The binder, a nanobody, covers a patch of strands and loops on a cyclophilin-like domain-containing protein from Pseudomonadota, a surface where aromatic side chains lie among charged ones.

Target sequence: MSNKSTAPARIRLSFDGKQAVVELSDNPASRDFVSMLPLTLNFRDYNGVEKVAYPPRKLSTTGAPFGLTPSVGDFALYAPWGNLVAYYRGFRHSNDLLHLGRFTSGIEELSKMEGEFSVRIEAVQ

Starting nanobody: EVQVVESGGGLVQPGGSLRLSCAASGFTFSSSIGDIAWYRQAPGNQHERVAIIAPDGRTNYRDSVKGRFTISRDNAKNTGYLQMNSLKSEDTAVYYCATNEALRGLGSSSFPYWGQGTQVTVSS

Computed backbone of the complex, before any changes:
């Protein structure tokens, strides 16, 4: 019996008639996030570098590697408060960040959204 | 312009205590101080977060300081505090206060506003 082929898990963010796609890292927190999908979350801009949202519960971080120097397109978890972060500019290193994945498309469109806005998140086949 | 100023560092023997203060100013009517975090950096190391407190009082501590350090805040004064007890030589570092602006009472992962640092030295 051959082993299953494993492709990177992907999620799609839909907002304001636009879409973005994130290719997820393979770690326990990313897998826990996928297990909650689909979701609709409110994102909002912070500090001109990131969009933030709070999932309905904290993600499991057991066994997941922490530490990230954010760059454009990083999707991460900030462990102290349990919020999701989508970076559209770089920021200083934090050992409180857990990398969930990277945007493969649509980060620029997400970065242009103002204020608080709804995002539908779903797993992509 | 938002400004952050630390004070209260110094030289102390092992087992001693210090209280650090972080005074923030320059917020507008439409904004308020958000999270207050204390970071530290020893020579040759990265900054590490020691403690953080949200506007609503939720806290999180680095494991190595739990039970010894207490973060608190006075929102009316835009001031944060780090009470450091039972100090050890490995606590020697420059301590930085970092802040952000509140997101409708929620915290954030970004800290755009940093003080200049205050030296804490624990030695006999």
């Amino acid at each position: 019996m051959s082993n299953k082929s494993t492709a990177p898990a992907r999620i799609r963010l839909s907002f304001d008639g636009k879409q973005a796609v994130v290719e997820l890292s393979d770690n326990p927190a990313s897998r826990d996030f996928v297990s909650m999908l689909p979701l609709t979350l409110n994102f909002r801009d912070y500090n001109g570098v990131e969009k933030v949202a709070y999932p309905p519960r904290k993600l499991s971080t057991t066994g997941a590697p922490f530490g990230l120097t954010p760059s454009v397109g990083d999707f991460a978890l900030y462990a102290p408060w349990g919020n999701l972060v989508a970076y559209y500019r770089g920021f200083r290193h934090s050992n409180d960040l857990l990398h969930l994945g990277r945007f493969t498309s649509g980060i620029e469109e997400l970065s242009k959204m103002e204020g608080e806005f709804s995002v539908r998140i779903e797993a992509v086949q | 312009e938002v400004q952050v100023v630390e004070s209260g560092g110094g030289l102390v023997q092992p087992g001693g205590s210090l209280r650090l203060s972080c005074a923030a100013s320059g917020f507008t009517f439409s904004s308020s101080i958000g999270d207050i975090a204390w970071y530290r950096q020893a020579p040759g190391n990265q900054h590490e977060r020691v403690a953080i407190i949200a506007p609503d009082g939720r806290t999180n501590y680095r494991d190595s300081v739990k039970g010894r350090f207490t973060i608190s805040r006075d929102n009316a004064k835009n001031t944060g505090y780090l009470q450091m007890n039972s100090l050890k030589s490995e606590d020697t570092a420059v301590y930085y206060c970092a802040t952000n602006e509140a997101l409708r009472g929620l915290g954030s992962s970004s800290f755009p506003y940093w003080g200049q640092g205050t030296q804490v030295t624990v030695s006999s």

Residues are numbered sequentially along each chain, not by an antibody scheme. At the start, the binder's CDR3 lies across the target's Arg44, Tyr46, Glu50 and Phe91. CDR1 and CDR2 gather around the target's Trp81, and framework Arg49 forms a salt bridge with the target's Asp96. All structures and binding changes here are computed predictions, not experimental observations.

## Trial 1: position 110

By the model's reckoning, glutamine in place of Ser110 in CDR3 makes a stronger binder than the starting design. Serine touches the target's Tyr46 and Phe91 and hydrogen bonds to Glu50, while glutamine keeps only Phe91. Neighbours may compensate: binder Ser109 gains a backbone hydrogen bond to Glu50, and binder Glu101 bonds to the target's Asn47. This variant becomes the parent, the design on which further substitutions are made.

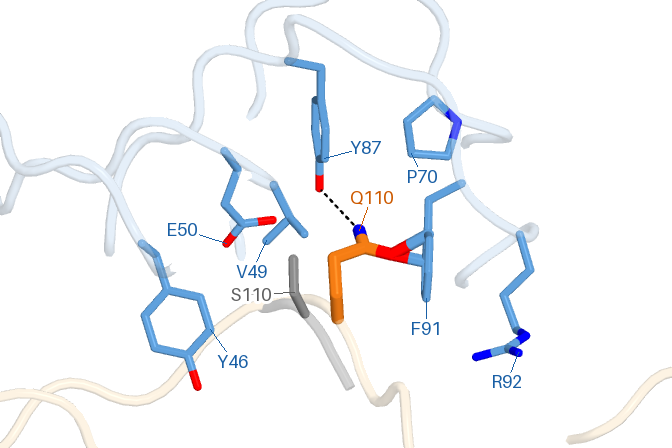
Glutamine (orange) in place of Ser110 (gray), with target residues including Tyr46, Glu50 and Phe91 in blue. The close-ups each come from a single predicted structure, whose polar contacts are dashed; the text counts only contacts that most of the models share.

## Trial 2: positions 52 and 101

In this binder, tyrosine in place of Ile52 and methionine in place of Glu101 sharply reduce predicted binding. In the parent, CDR2's Ile52 rests against the target's Trp81, and CDR3's Glu101 hydrogen bonds to the target's Tyr46 and Asn47. The variant cannot be placed reliably, so crowding by the larger ring is only a guess.

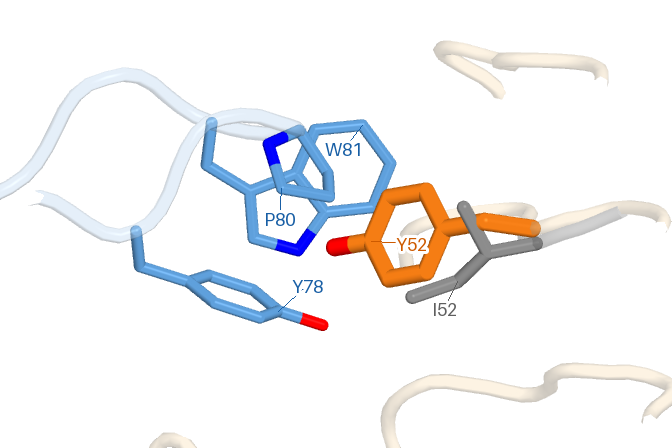
Tyrosine in place of Ile52, laid onto the parent's pose beside target Tyr78, Pro80 and Trp81.

## Trial 3: position 108

With glycine in place of Ser108, computed binding goes up against the parent. Serine contacts the target's Tyr46 and hydrogen bonds to Glu50, whereas glycine merely grazes them. Other contacts disappear too, including binder Asp35's hydrogen bond to the target's Trp81. These losses do not explain the gain, though glycine may let CDR3 bend more comfortably. Gly108 is carried forward.

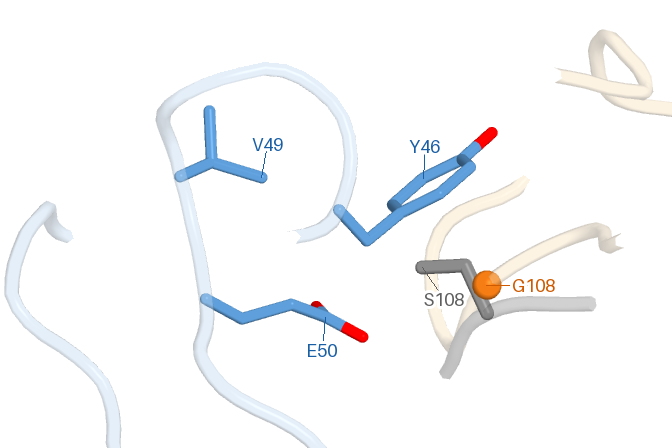
Glycine in place of Ser108, near target Tyr46, Val49 and Glu50.

## Trial 4: positions 107 and 110

Isoleucine in place of Gly107, with leucine in place of Gln110, is predicted to underperform the parent. Position 107 still only brushes the target's Tyr46. Leucine keeps the target's Phe91 and adds Tyr87, while binder Asn60 leaves the target's Pro80. Neither substitution can be blamed separately, and the parent stays.

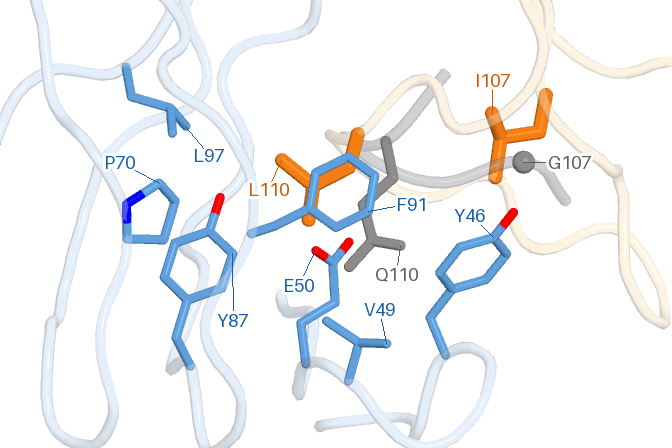
Isoleucine in place of Gly107 and leucine in place of Gln110, with target Tyr46, Tyr87 and Phe91.

## Trial 5: position 110

Once isoleucine stands in place of Gln110, affinity is expected to be lower. Isoleucine reaches beyond the target's Phe91 to Tyr46, Asn47, Val49 and Glu50, while binder Leu103 loses Asn47. Pressing a nonpolar group against polar Asn47 and Glu50 may cost more than the wider contact earns. The parent is unchanged.

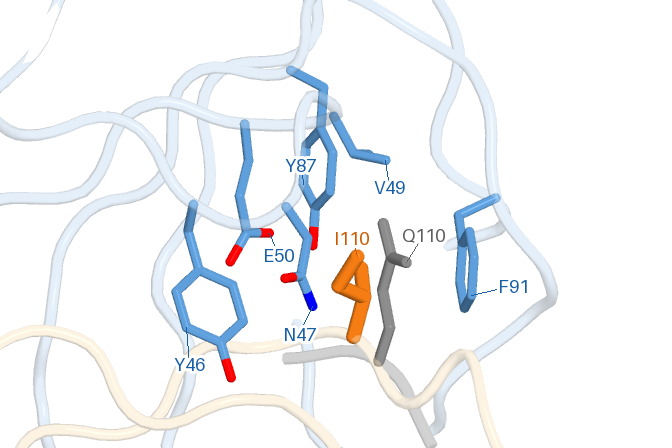
Isoleucine in place of Gln110, among target Tyr46, Asn47, Val49, Glu50 and Phe91.

## Trial 6: position 100

I'd call leucine in place of Asn100 a heavy loser for predicted binding. This CDR3 asparagine hardly meets the target's Tyr46, and leucine settles against it. However, backbone hydrogen bonds vanish between binder Glu101 and Tyr46 and between binder Phe111 and the target's Arg92. Asparagine may support the loop's shape, and it stays.

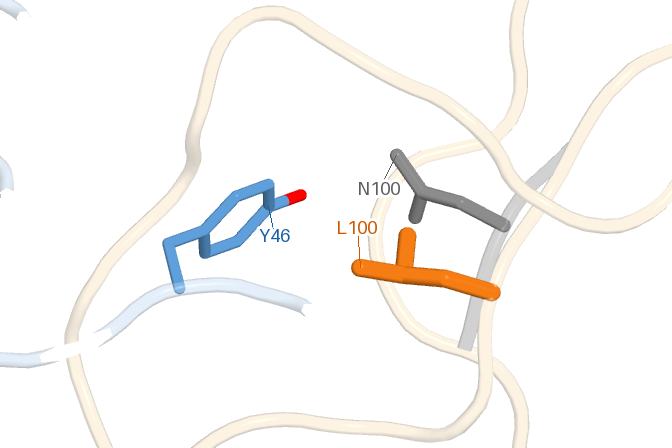
Leucine in place of Asn100, beside target Tyr46.

## Trial 7: positions 107 and 110

Glutamine in place of Gly107 and serine in place of Gln110 make a far weaker binder than the parent, as modelled. Gln107 gains a backbone hydrogen bond to the target's Tyr54 and touches Trp81, and Ser110 bonds to the target's Glu50. Meanwhile binder Leu103 and Phe111 release the target's Asn47 and Arg92, so the new contacts may come with a poorer fit elsewhere. The pair is dropped.

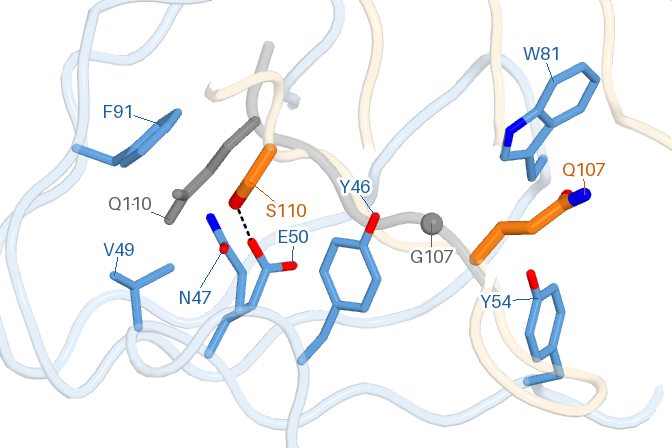
Glutamine in place of Gly107 and serine in place of Gln110, with target Glu50, Tyr54, Trp81 and Phe91.

## Trial 8: positions 107 and 110

Isoleucine in place of both Gly107 and Gln110 boosts predicted binding. Ile110 adds the target's Tyr46 and Val49 to Phe91, a hydrophobic set that suits it, without trial 5's contacts to Asn47 and Glu50. Binder Leu106 gains Tyr46, and binder Arg104 gains a backbone hydrogen bond to the target's Arg44.

Ile107 alone separates this variant from trial 5, yet it only skims Tyr46, so it probably acts through the loop's shape. Comparison with trial 4 shows that isoleucine is favored over leucine at 110 in this setting. Both isoleucines enter the parent.

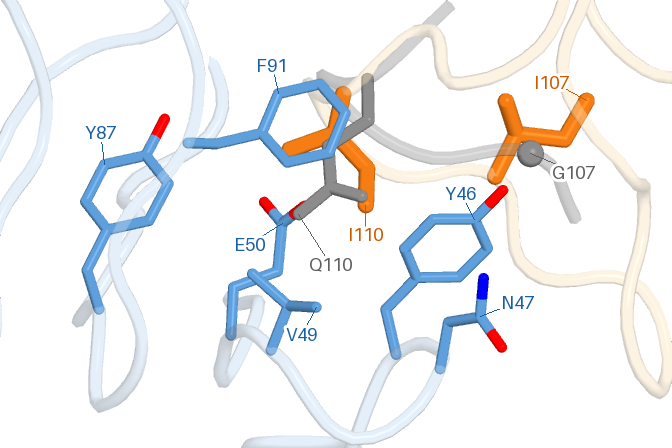
Isoleucine in place of Gly107 and Gln110, with target Tyr46, Val49 and Phe91.

## Trial 9: position 106

Serine in place of Leu106 sends computed binding far down against the parent. Leucine spans the target's Arg44, Tyr46 and Val52, but serine retains only Arg44. A small polar side chain probably covers these strands poorly. Binder Ile52 also loses the target's Pro80, and the substitution is discarded.

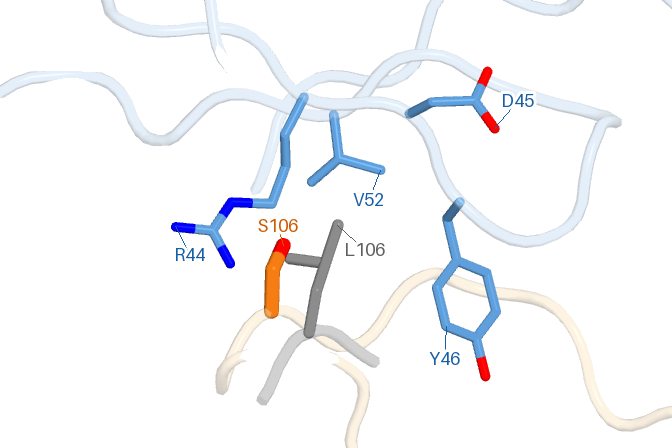
Serine in place of Leu106, near target Arg44, Tyr46 and Val52.

## Trial 10: positions 60 and 105

Threonine in place of Asn60, with asparagine in place of Gly105, is predicted to underperform the parent by a wide margin. In the parent, CDR2's Asn60 lies against the target's Pro80, and CDR3's Gly105 scarcely reaches the target's Arg44. No trustworthy arrangement emerges for the variant, so contacts cannot assign a cause. Neither substitution is kept.

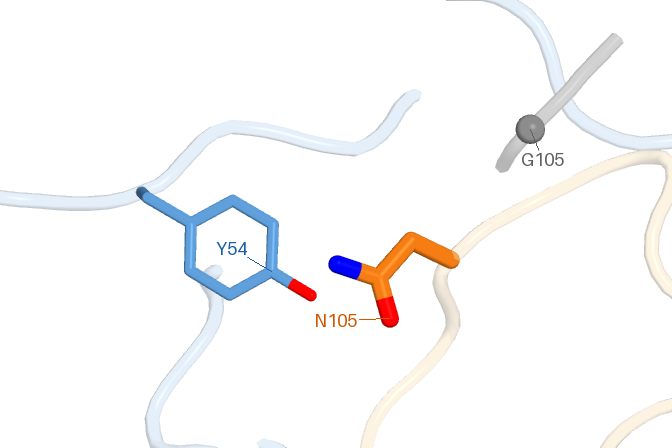
Asparagine in place of Gly105, laid onto the parent's pose near target Tyr54.

## Trial 11: position 100

With valine in place of Asn100, expected affinity is much lower. Valine meets the target's Asn47, but binder Leu103 loses that residue and binder Glu101 loses its backbone hydrogen bond to the target's Tyr46. Both losses also accompany leucine here, suggesting that nonpolar replacements unsettle this stretch of CDR3. Asn100 stays.

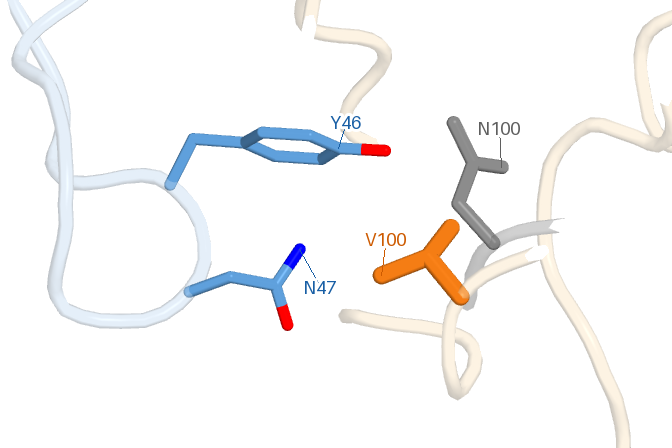
Valine in place of Asn100, beside target Tyr46 and Asn47.

## Trial 12: positions 52 and 101

I'd call valine in place of Ile52, with threonine in place of Glu101, a loser for modelled binding. Valine preserves contact with the target's Pro80 and Trp81, and threonine preserves the backbone hydrogen bond to the target's Tyr46. The contacts leave the decline unexplained, though lost bulk or lost charge could matter. The parent stands.

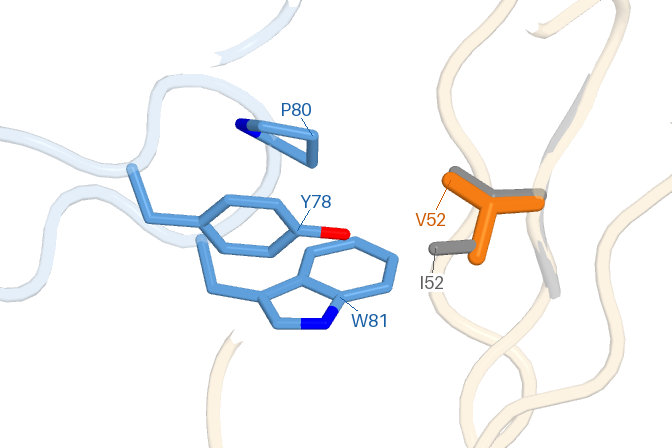
Valine in place of Ile52, with target Tyr78, Pro80 and Trp81.

## Trial 13: position 105

By the model's reckoning, glutamate in place of Gly105 gives a much weaker binder than the parent. Glycine's faint touch on the target's Arg44 gives way to no stable contact, and binder Leu103 loses the target's Asn47. The loop may need glycine's backbone freedom here, and Gly105 remains.

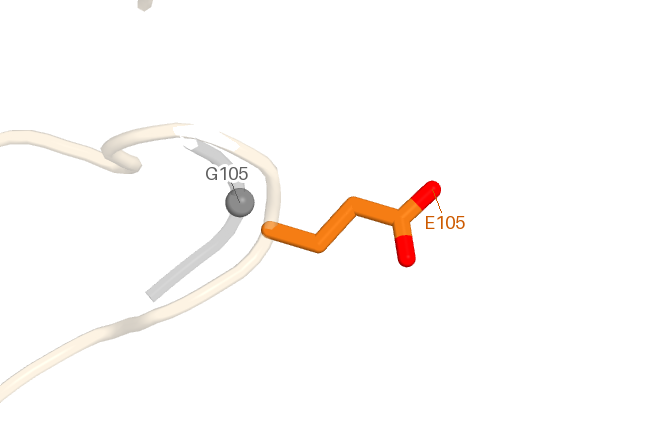
Glutamate in place of Gly105, with no target residue close enough to draw.

## Trial 14: position 106

In this binder, valine in place of Leu106 raises predicted binding. Valine gives up the target's Val52 but holds Arg44 and Tyr46, and binder Phe111 regains its backbone hydrogen bond to the target's Arg92. Set beside serine's result, this suggests that nonpolar cover of Tyr46 matters more than reaching Val52. Val106 is carried forward.

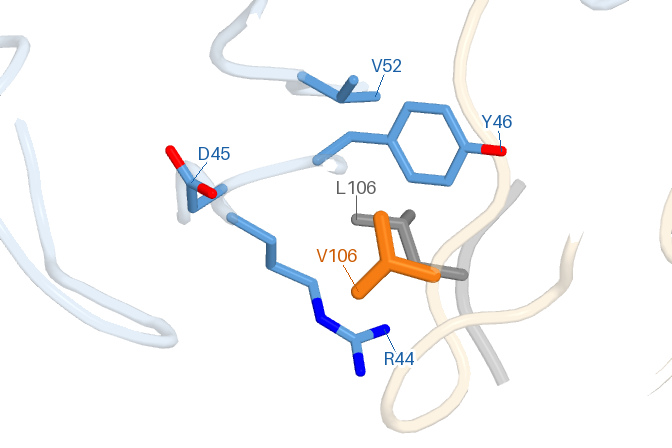
Valine in place of Leu106, near target Arg44, Tyr46 and Val52.

## Trial 15: positions 100 and 108

Glutamine in place of Asn100 and valine in place of Gly108 take computed binding far below the parent's. Position 100 stays at the fringe of the target's Tyr46. Val108 now leans on that ring while binder Val106 loses it, and binder Phe111 loses its bond to the target's Arg92. Crowding at 108 is plausible, but either substitution could be responsible, and both are dropped.

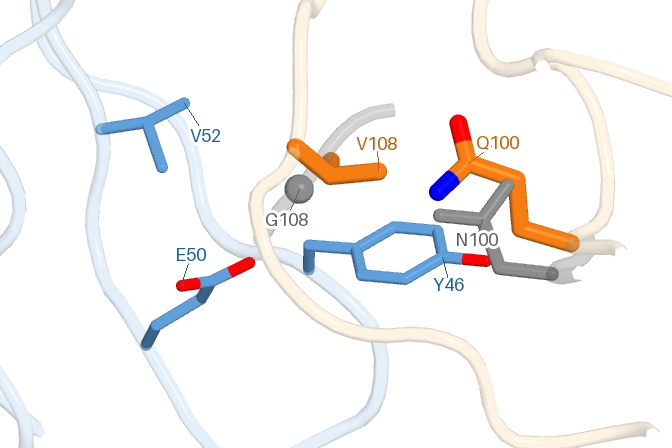
Glutamine in place of Asn100 and valine in place of Gly108, with target Tyr46, Glu50 and Val52.

## What the target wants

The best design comes from trial 14. It carries Val106, Ile107, Gly108 and Ile110, and is predicted to bind far better than the start, with a confidently modelled interface.

Final nanobody: EVQVVESGGGLVQPGGSLRLSCAASGFTFSSSIGDIAWYRQAPGNQHERVAIIAPDGRTNYRDSVKGRFTISRDNAKNTGYLQMNSLKSEDTAVYYCATNEALRGVIGSIFPYWGQGTQVTVSS

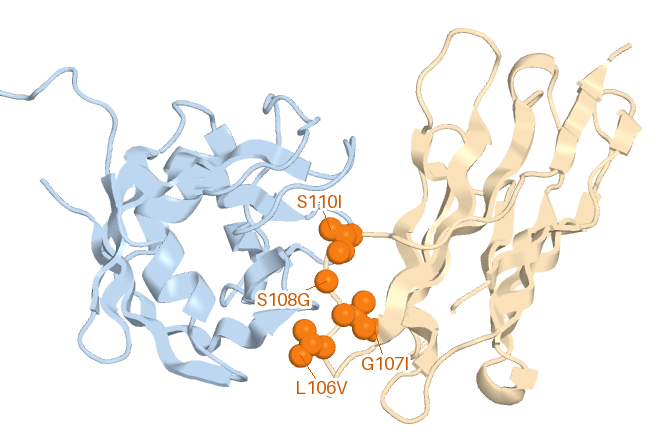
The final complex, with the target pale blue, the binder pale orange and the side chains that differ from the start as orange spheres.

The predictions favor a CDR3 that fits branched nonpolar side chains around the target's Tyr46: valine at 106, and isoleucine at 110, reaching the target's Val49 and Phe91, provided Ile107 accompanies it. They also favor glycine at 105 and 108 and asparagine at 100, despite little direct contact, along with Glu101 and its backbone hydrogen bond to Tyr46.

Elsewhere, binder Asp35, Ile52, Ala54 and Arg58 surround the target's Trp81. Binder Ser109 hydrogen bonds to the target's Glu50 and Tyr87, binder Phe111 and Trp114 hold the target's Arg92, and binder Arg49 pairs with the target's Asp96. None of these is varied alone, so their individual worth is unknown.

The predictions disfavor serine at 106, glutamate at 105 and leucine or valine at 100. Added contact is a poor guide on this surface, and CDR3 substitutions are best judged together with their neighbours.